# Varying a minibinder against a bacterial four-helix bundle protein

The target is a bacterial four-helix bundle protein.

Target sequence: MTLSIEVYRATSRFPVSERYGLTSQVRRAAVSVPSNIAEGFGREDTPDMLRFFRIARGSLFELRTQLLIARKLEFLPADDAPTELIEETDRVLQALIRSLQPDKPRPRHDKHPATTIELEVP

Starting binder: SSFSSVLFFLMIQLRALIPLLRQYKKAIKKLKKAKKDSDDDDDDDDDDIKKKKKKIKKLAKINHKLSKKILKTLEKVKEAKEKKKKQ

Predicted complex (target, then binder):
């Protein structure tokens, strides 16, 4: 149920030269993902929800890159399960974002209001 | 290692969250399909229109319940962090 305090203590074992670099970036991204998903679901307005979900995806992209670097530097064991889980989370978020977006107007039948906010397509 | 510990906590959160997000996406798709079917039937009488409105309302209520369940799951993680800081 409760997370172990001993696990947090172990995070101080990174090499000094990498401690404030890669580990700090990974910790920041790992907090940012669930936090921005929660912010999105706390909003009643769909454009606001999408904005936060896209921020969460950005943090997932950063985290995926950081895991790639960690693997090449041999900080990460051979097990790629964390990377696979991150990629699965991104695929689900991407699909959710597409499901929440309004339909795109057809070029020759542009009868819908033009003010629909359409952000980046995954 | 400390790097692995950060990832372990993230993995626990994501494993709990992914199925809820999938359920929410499916509910959104069902709601959109129900609205599209309602718009396509021009020969409907009043009873058919009432049936389609009732289905849309039911699907919207399911989406609302799933959204609350997702927030509750994420709130549990926040409460665990706050208890750790108070100790």
């Amino acid at each position: 149920m409760t997370l172990s305090i001993e696990v947090y203590r172990a995070t101080s074992r990174f090499p000094v030269s990498e401690r404030y670099g890669l580990t700090s970036q990974v910790r920041r991204a790992a907090v940012s993902v669930p936090s921005n998903i929660a912010e999105g679901f706390g909003r009643e307005d769909t454009p606001d929800m999408l904005r936060f979900f896209r921020i969460a995806r950005g943090s997932l992209f950063e985290l995926r890159t950081q895991l790639l670097i960690a693997r090449k530097l041999e900080f990460l064991p051979a097990d790629d399960a964390p990377t696979e889980l991150i990629e699965e989370t991104d695929r689900v978020l991407q699909a959710l974002i597409r499901s929440l977006q309004p339909d795109k107007p057809r070029p020759r039948h542009d009868k819908h209001p033009a003010t629909t906010i359409e952000l980046e397509v995954p | 290692s400390s790097f692995s510990s950060v990832l372990f906590f993230l993995m626990i959160q994501l494993r709990a969250l992914i199925p809820l997000l999938r359920q929410y996406k499916k509910a959104i798709k069902k709601l959109k399909k129900a609205k599209k079917d309602s718009d396509d039937d021009d020969d409907d009488d009043d009873d058919d229109i009432k049936k389609k409105k009732k289905k849309i309302k039911k699907l919207a209520k399911i989406n609302h319940k799933l959204s609350k369940k997702i927030l509750k799951t994420l709130e549990k993680v926040k409460e665990a962090k706050e208890k750790k800081k108070k100790q």

All structures and outcomes here are computed predictions, not measurements.

## Arginine 22 to glutamine, serine 67 to aspartate

Problem: Binder Arg22 forms a salt bridge with target Glu88 and touches Val92, while binder Ser67 meets target Phe41. What is the predicted effect of these changes on binding?

Solution: Negative. The starting design remains the incumbent, the best so far. Gln22 keeps only Val92, and the binder moves, pairing Asp67 with target Arg27. Losing the Glu88 bridge may hurt, but either change could be responsible.

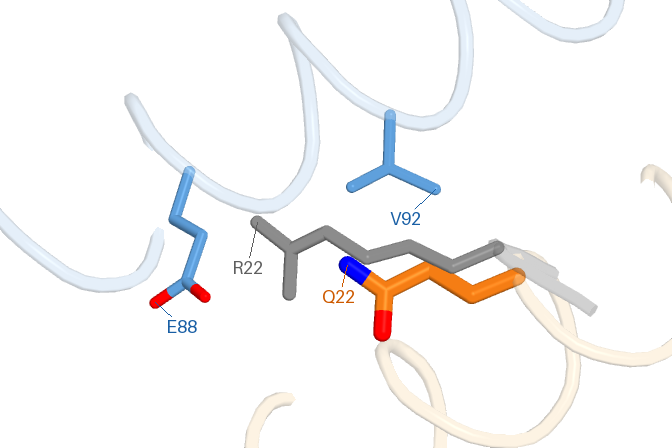
Arginine 22 to glutamine near target Glu88 and Val92, with the old side chain gray, the new one orange and target residues blue. Each close-up shows one of several predicted models, with close polar atoms joined by dashes; the text follows the consensus of the predictions, so the two can differ.

## Leucine 7 to valine, tyrosine 24 to histidine

Problem: Binder Leu7 rests against target Leu67 and Pro82, and binder Tyr24 against target Phe41 and Leu96. Which way, if any, would these changes move predicted binding?

Solution: Downward. Val7 retains only Pro82, and His24 only Phe41. Both smaller side chains probably leave hydrophobic surface uncovered.

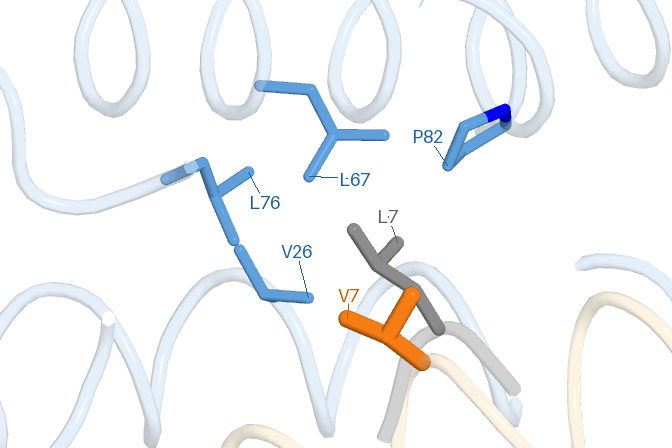
Leucine 7 to valine, with target Val26, Leu67, Leu76 and Pro82.

## Serine 2 to asparagine, leucine 21 to histidine

Problem: Binder Ser2 has no steady partner, while binder Leu21 touches target Phe41 and Val92. Would this variant be expected to lose grip?

Solution: Yes, its predicted grip loosens greatly, and it cannot be placed reliably on the target. A polar ring in a hydrophobic site is the likelier cause, though the changes are not separated.

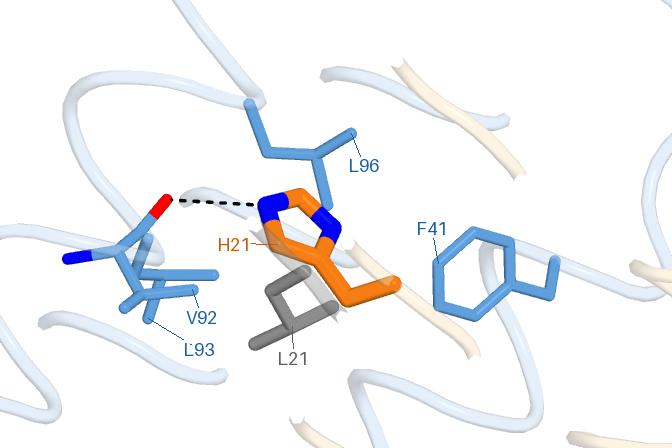
Leucine 21 to histidine, with target Phe41, Val92, Leu93 and Leu96.

## Lysine 25 to isoleucine, leucine 71 to glutamine

Problem: Binder Lys25 lies against target Ala95 and Leu96, and binder Leu71 against target Ala38 and Phe41. Do these changes strengthen or weaken the modelled complex?

Solution: They strengthen it, making this variant the incumbent. Ile25 keeps the same partners, while Gln71 keeps only Phe41. Isoleucine plausibly suits its nonpolar neighbours better than charged lysine, but neither change can take sole credit.

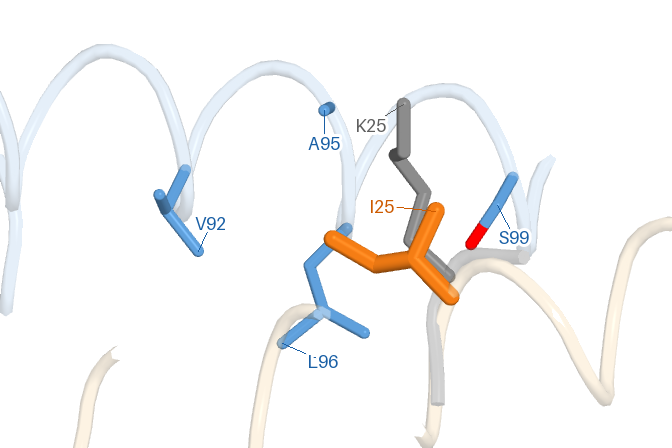
Lysine 25 to isoleucine, with target Val92, Ala95, Leu96 and Ser99.

## Leucine 10 to tyrosine, methionine 11 to phenylalanine

Problem: Binder Leu10 touches target Ala30, and binder Met11 touches target Pro82 and Leu85. True or false: relative to the incumbent, these changes favor predicted binding.

Solution: False; they disfavor it. Tyr10 adds target Val31 and Phe11 adds target Ile86, but binder Leu7 loses Pro82 and binder Ile18 loses target Thr89. The rings may crowd neighbouring contacts.

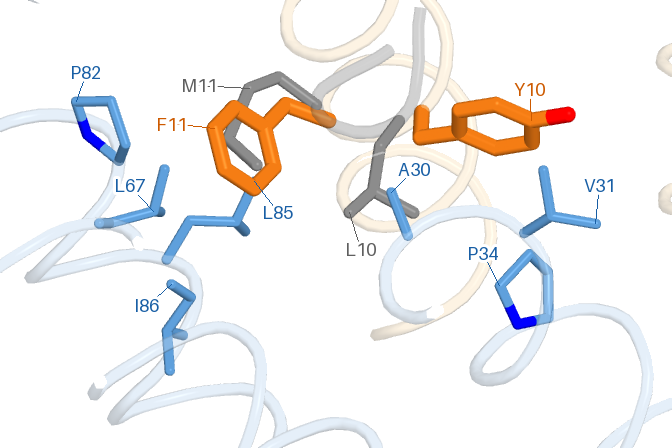
Leucine 10 to tyrosine and methionine 11 to phenylalanine, with target Ala30, Val31, Pro82, Leu85 and Ile86.

## Lysine 36 to asparagine

Problem: Binder Lys36, in the first helix, makes no lasting target contact. What is this change's predicted effect on binding?

Solution: Neutral, so it is not kept. Asn36 also finds no partner, which probably explains the result.

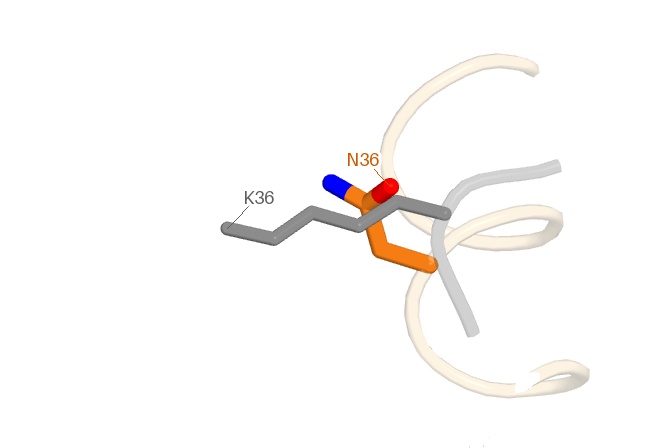
Lysine 36 to asparagine, with no target residue close enough to draw.

## Lysine 32 to arginine

Problem: Binder Lys32 hydrogen-bonds to the target backbone at Ser99 and Gln101. In what direction, if any, does this change move predicted binding?

Solution: It stays about level, and the incumbent stands. The binder repositions, but Arg32 makes the same bonds. Either positively charged donor seems to serve.

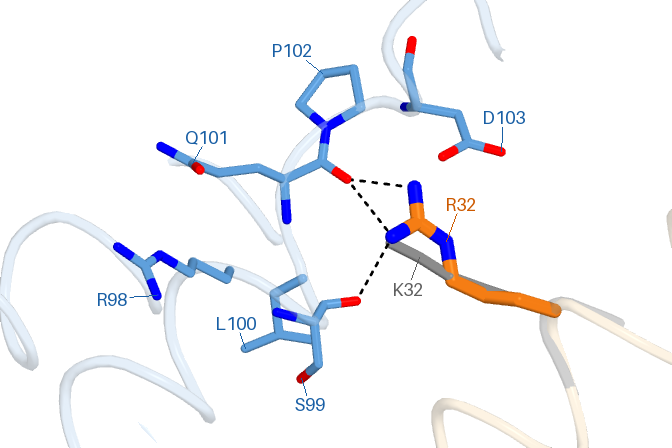
Lysine 32 to arginine, beside target Arg98 through Asp103.

## Lysine 36 to asparagine, serine 67 to threonine

Problem: Binder Lys36 has no partner, and binder Ser67 touches target Phe41. Would this variant loosen the modelled grip?

Solution: No, it stays about the same, and neither change is kept. Asn36 remains free. In a shifted arrangement, Thr67 meets target Val31, and binder Lys53 reaches target Phe41, Arg43 and Met49, while binder Ile70 leaves Phe41. Gains and losses may cancel.

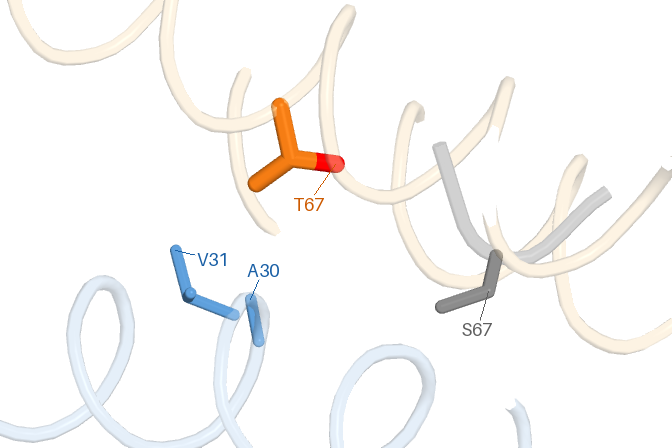
Serine 67 to threonine near target Ala30 and Val31, with the old binder overlaid on the new pose.

## Glutamine 71 to tryptophan

Problem: Binder Gln71 touches target Phe41. Does this change strengthen or weaken the predicted complex?

Solution: Neither, so glutamine stays. The binder moves and Trp71 meets target Ala38 instead, apparently an even trade.

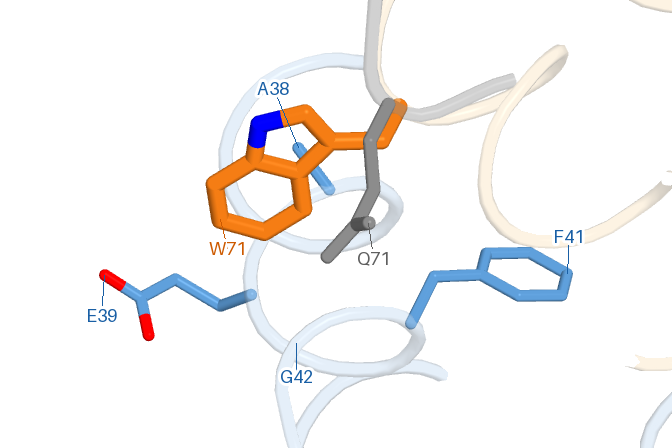
Glutamine 71 to tryptophan, with target Ala38, Glu39, Phe41 and Gly42.

## Isoleucine 18 to leucine, aspartate 39 to glutamate

Problem: Binder Ile18 contacts target Glu88 and Thr89, while binder Asp39 sits in a loop without a partner. True or false: these changes favor predicted binding.

Solution: False; it is essentially unaffected, and the incumbent stands. Leu18 adds target Val92, binder Leu7 loses target Pro82, and Glu39 stays free. These conservative changes probably alter too little to matter.

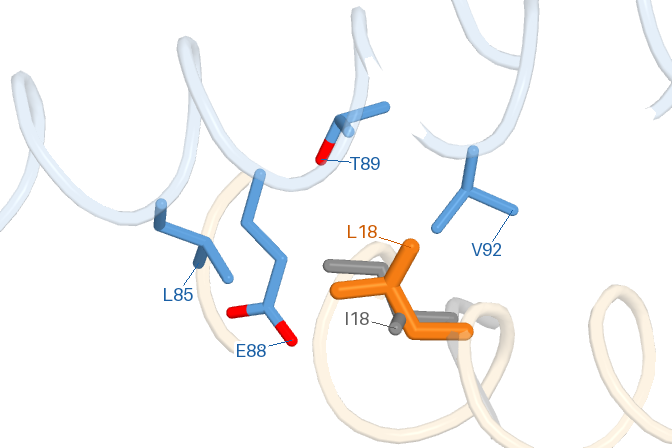
Isoleucine 18 to leucine, with target Leu85, Glu88, Thr89 and Val92.

## Serine 67 to threonine

Problem: Binder Ser67, in the second helix, touches target Phe41. What is the predicted effect on binding of this change alone?

Solution: Strongly positive, and this variant becomes the incumbent. Thr67 nestles against target Ile37 and Ala38. Binder Asn63 and His64 take over Phe41 from binder Ile70, and His64 also reaches Ala38.

Threonine's extra methyl group may help seat the helix on this nonpolar patch. Yet the same change alongside Asn36 gave a different arrangement and no gain. The contacts do not explain why, so the benefit may be fragile.

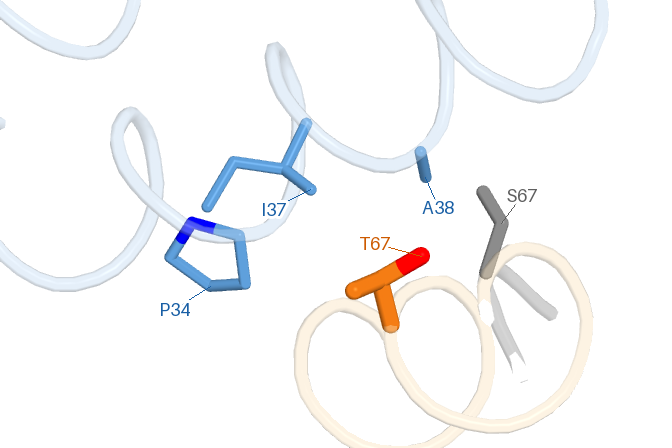
Serine 67 to threonine near target Pro34, Ile37 and Ala38, with the old binder overlaid on the new pose.

## Leucine 10 to tyrosine, glutamine 71 to lysine

Problem: Binder Leu10 touches target Ala30, and binder Gln71 now lies against target Pro34 and Ser35. Which way, if any, do these changes move predicted binding?

Solution: Sharply downward. Tyr10 adds Pro34 and target Leu63, but the binder shifts, Lys71 has no steady partner, and binder His64 loses target Ala38. Either change could be unseating the second helix.

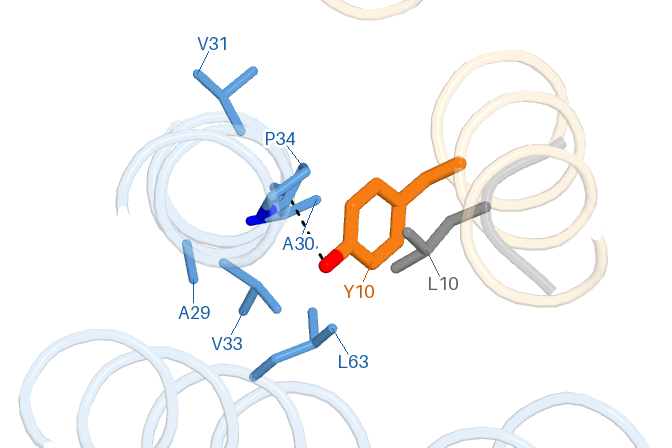
Leucine 10 to tyrosine, with target Ala30, Pro34, Leu63 and their neighbours.

## Glutamine 71 to tyrosine

Problem: Binder Gln71 contacts target Pro34 and Ser35. Would this variant be expected to lose grip?

Solution: Yes, its predicted grip loosens considerably. Tyr71 lands on target Arg27 and Val31, and binder Asn63 and His64 lose target Phe41. Tryptophan was tolerated before Thr67 was adopted, so the trouble may be fitting a ring into this particular arrangement.

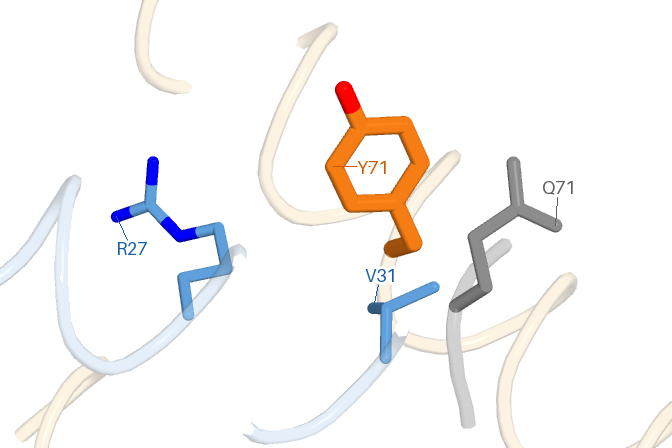
Glutamine 71 to tyrosine near target Arg27 and Val31, with the old binder overlaid on the new pose.

## Lysine 68 to tryptophan

Problem: Binder Lys68 touches target Ala38. Does this change strengthen or weaken the modelled complex?

Solution: It weakens it. Trp68 finds no lasting contact, and binder Glu75 loses target Val31. Lysine's flexible chain may reach where a rigid ring cannot.

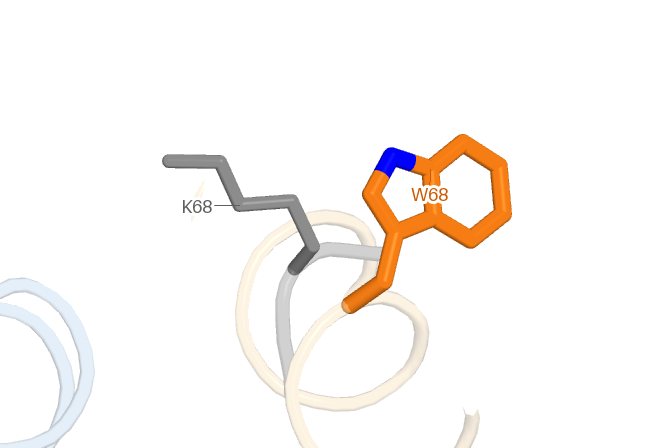
Lysine 68 to tryptophan, with the old binder overlaid on the new pose and no target residue close enough to draw.

## Asparagine 63 to tryptophan, glutamine 71 to asparagine

Problem: Binder Asn63 meets target Phe41, and binder Gln71 meets target Pro34 and Ser35. True or false: these changes favor predicted binding.

Solution: False; they strongly disfavor it. The binder moves, leaving Trp63 unpartnered and Asn71 against target Arg27, while binder His64 loses target Ala38 and Phe41. One or both changes apparently dislodge the second helix.

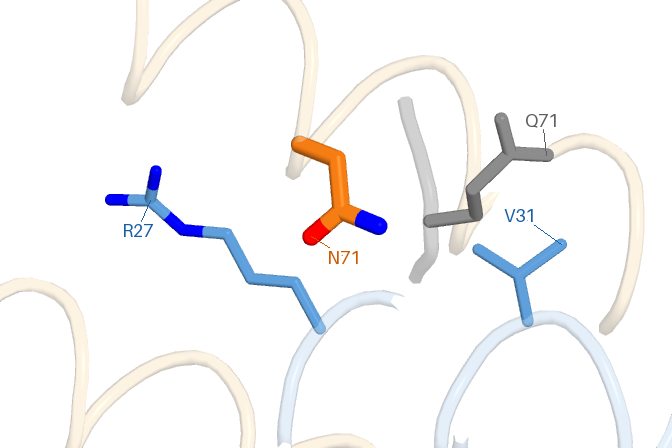
Glutamine 71 to asparagine near target Arg27 and Val31, with the old binder overlaid on the new pose.

## Arginine 15 to proline, alanine 60 to valine

Problem: Binder Arg15 rests against target Leu85, and binder Ala60 grazes target Phe41. What is the predicted effect of these changes on binding?

Solution: Strongly negative. Pro15 keeps Leu85, but Val60 has no partner, and the displaced binder loses its Asn63 contact with Phe41. Proline cannot donate a backbone hydrogen bond and may distort the first helix, though valine could contribute.

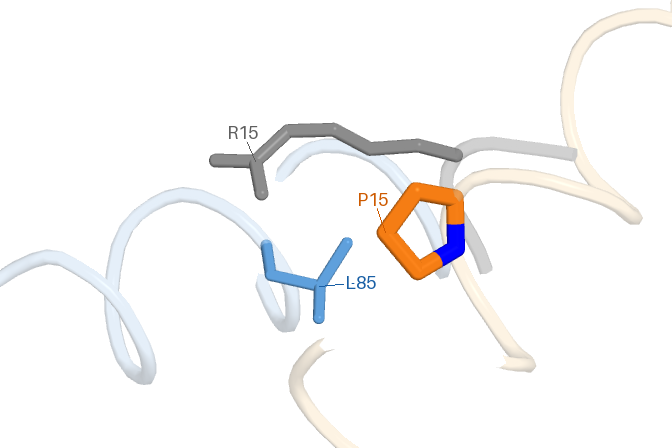
Arginine 15 to proline, beside target Leu85.

## Isoleucine 70 to valine, glutamate 82 to glutamine

Problem: Binder Ile70 sits against target Pro34, and binder Glu82 brushes target Arg27. Which way, if any, does this variant move predicted binding?

Solution: Downward. Val70 only skims Pro34, and Gln82 has no steady contact. Shorter reach, the loss of a negative charge near Arg27, or both could explain it.

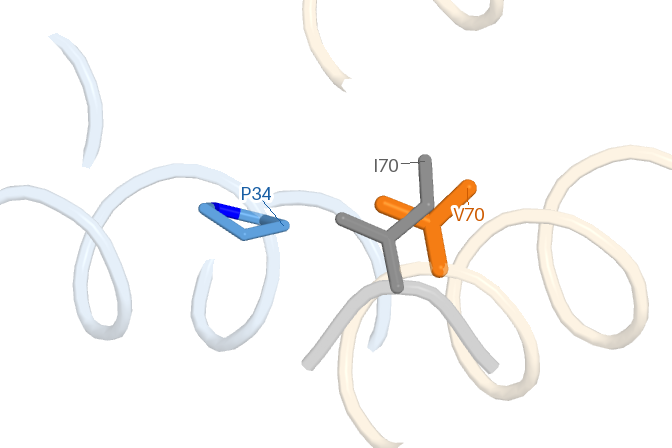
Isoleucine 70 to valine, beside target Pro34.

## Leucine 21 to alanine

Problem: Binder Leu21 contacts target Phe41 and Val92. Would this variant be expected to lose grip?

Solution: Yes, its predicted grip loosens. Ala21 scarcely reaches either partner, and binder Ile28 loses target Leu100. Together with the histidine variant, this suggests the site needs both size and hydrophobicity.

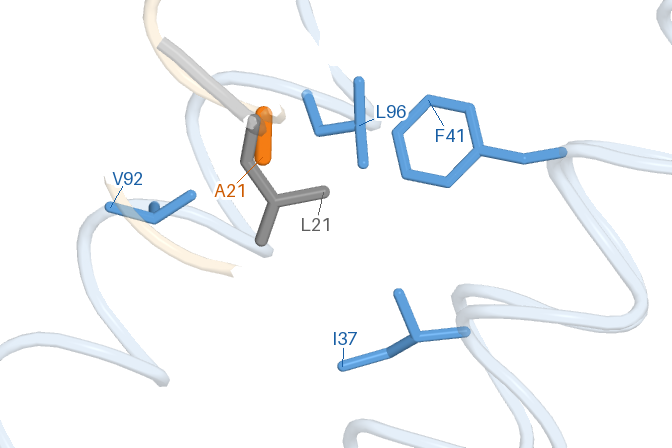
Leucine 21 to alanine, with target Ile37, Phe41, Val92 and Leu96.

## What the predictions favor

The best design carries lysine 25 to isoleucine, serine 67 to threonine and leucine 71 to glutamine. Its interface is confidently modelled, and its predicted binding is far better than the starting design's.

Final binder: SSFSSVLFFLMIQLRALIPLLRQYIKAIKKLKKAKKDSDDDDDDDDDDIKKKKKKIKKLAKINHKLTKKIQKTLEKVKEAKEKKKKQ

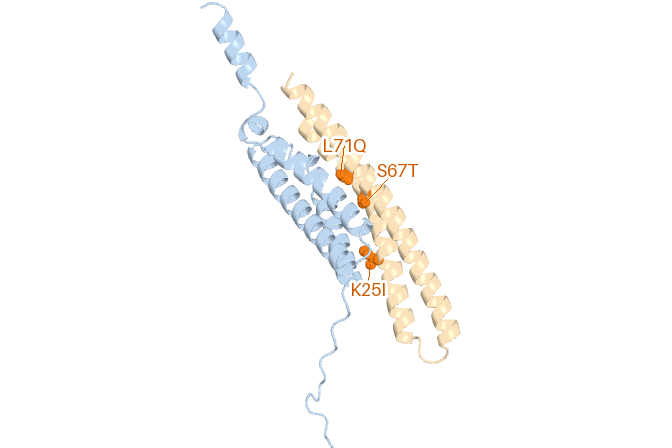
The final complex, with the target pale blue, the binder pale orange and side chains that differ from the start as orange spheres.

Along the binder's first helix, the predictions favor a hydrophobic stripe. Phe3, Leu7, Leu10 and Met11 cover target Val26, Ala30, Leu67, Pro82 and Leu85, while binder Leu21, Tyr24 and Ile25 cover target Phe41, Val92, Ala95 and Leu96. Positive charges complement the stripe: binder Arg22 pairs with target Glu88, and lysine or arginine at binder position 32 bonds to the target backbone.

On the second helix, they favor Thr67 against target Ile37 and Ala38, binder Asn63 and His64 against target Phe41, and binder Ile70 and Gln71 against target Pro34.

With Thr67 in place, they argue against alanine at binder position 21, tryptophan at 68 and tyrosine at 71. Less certainly, because these came with other changes, they discourage proline within the first helix, tyrosine at 10, histidine at 21, smaller side chains at 7, 24 and 70, and removing the charge at 22.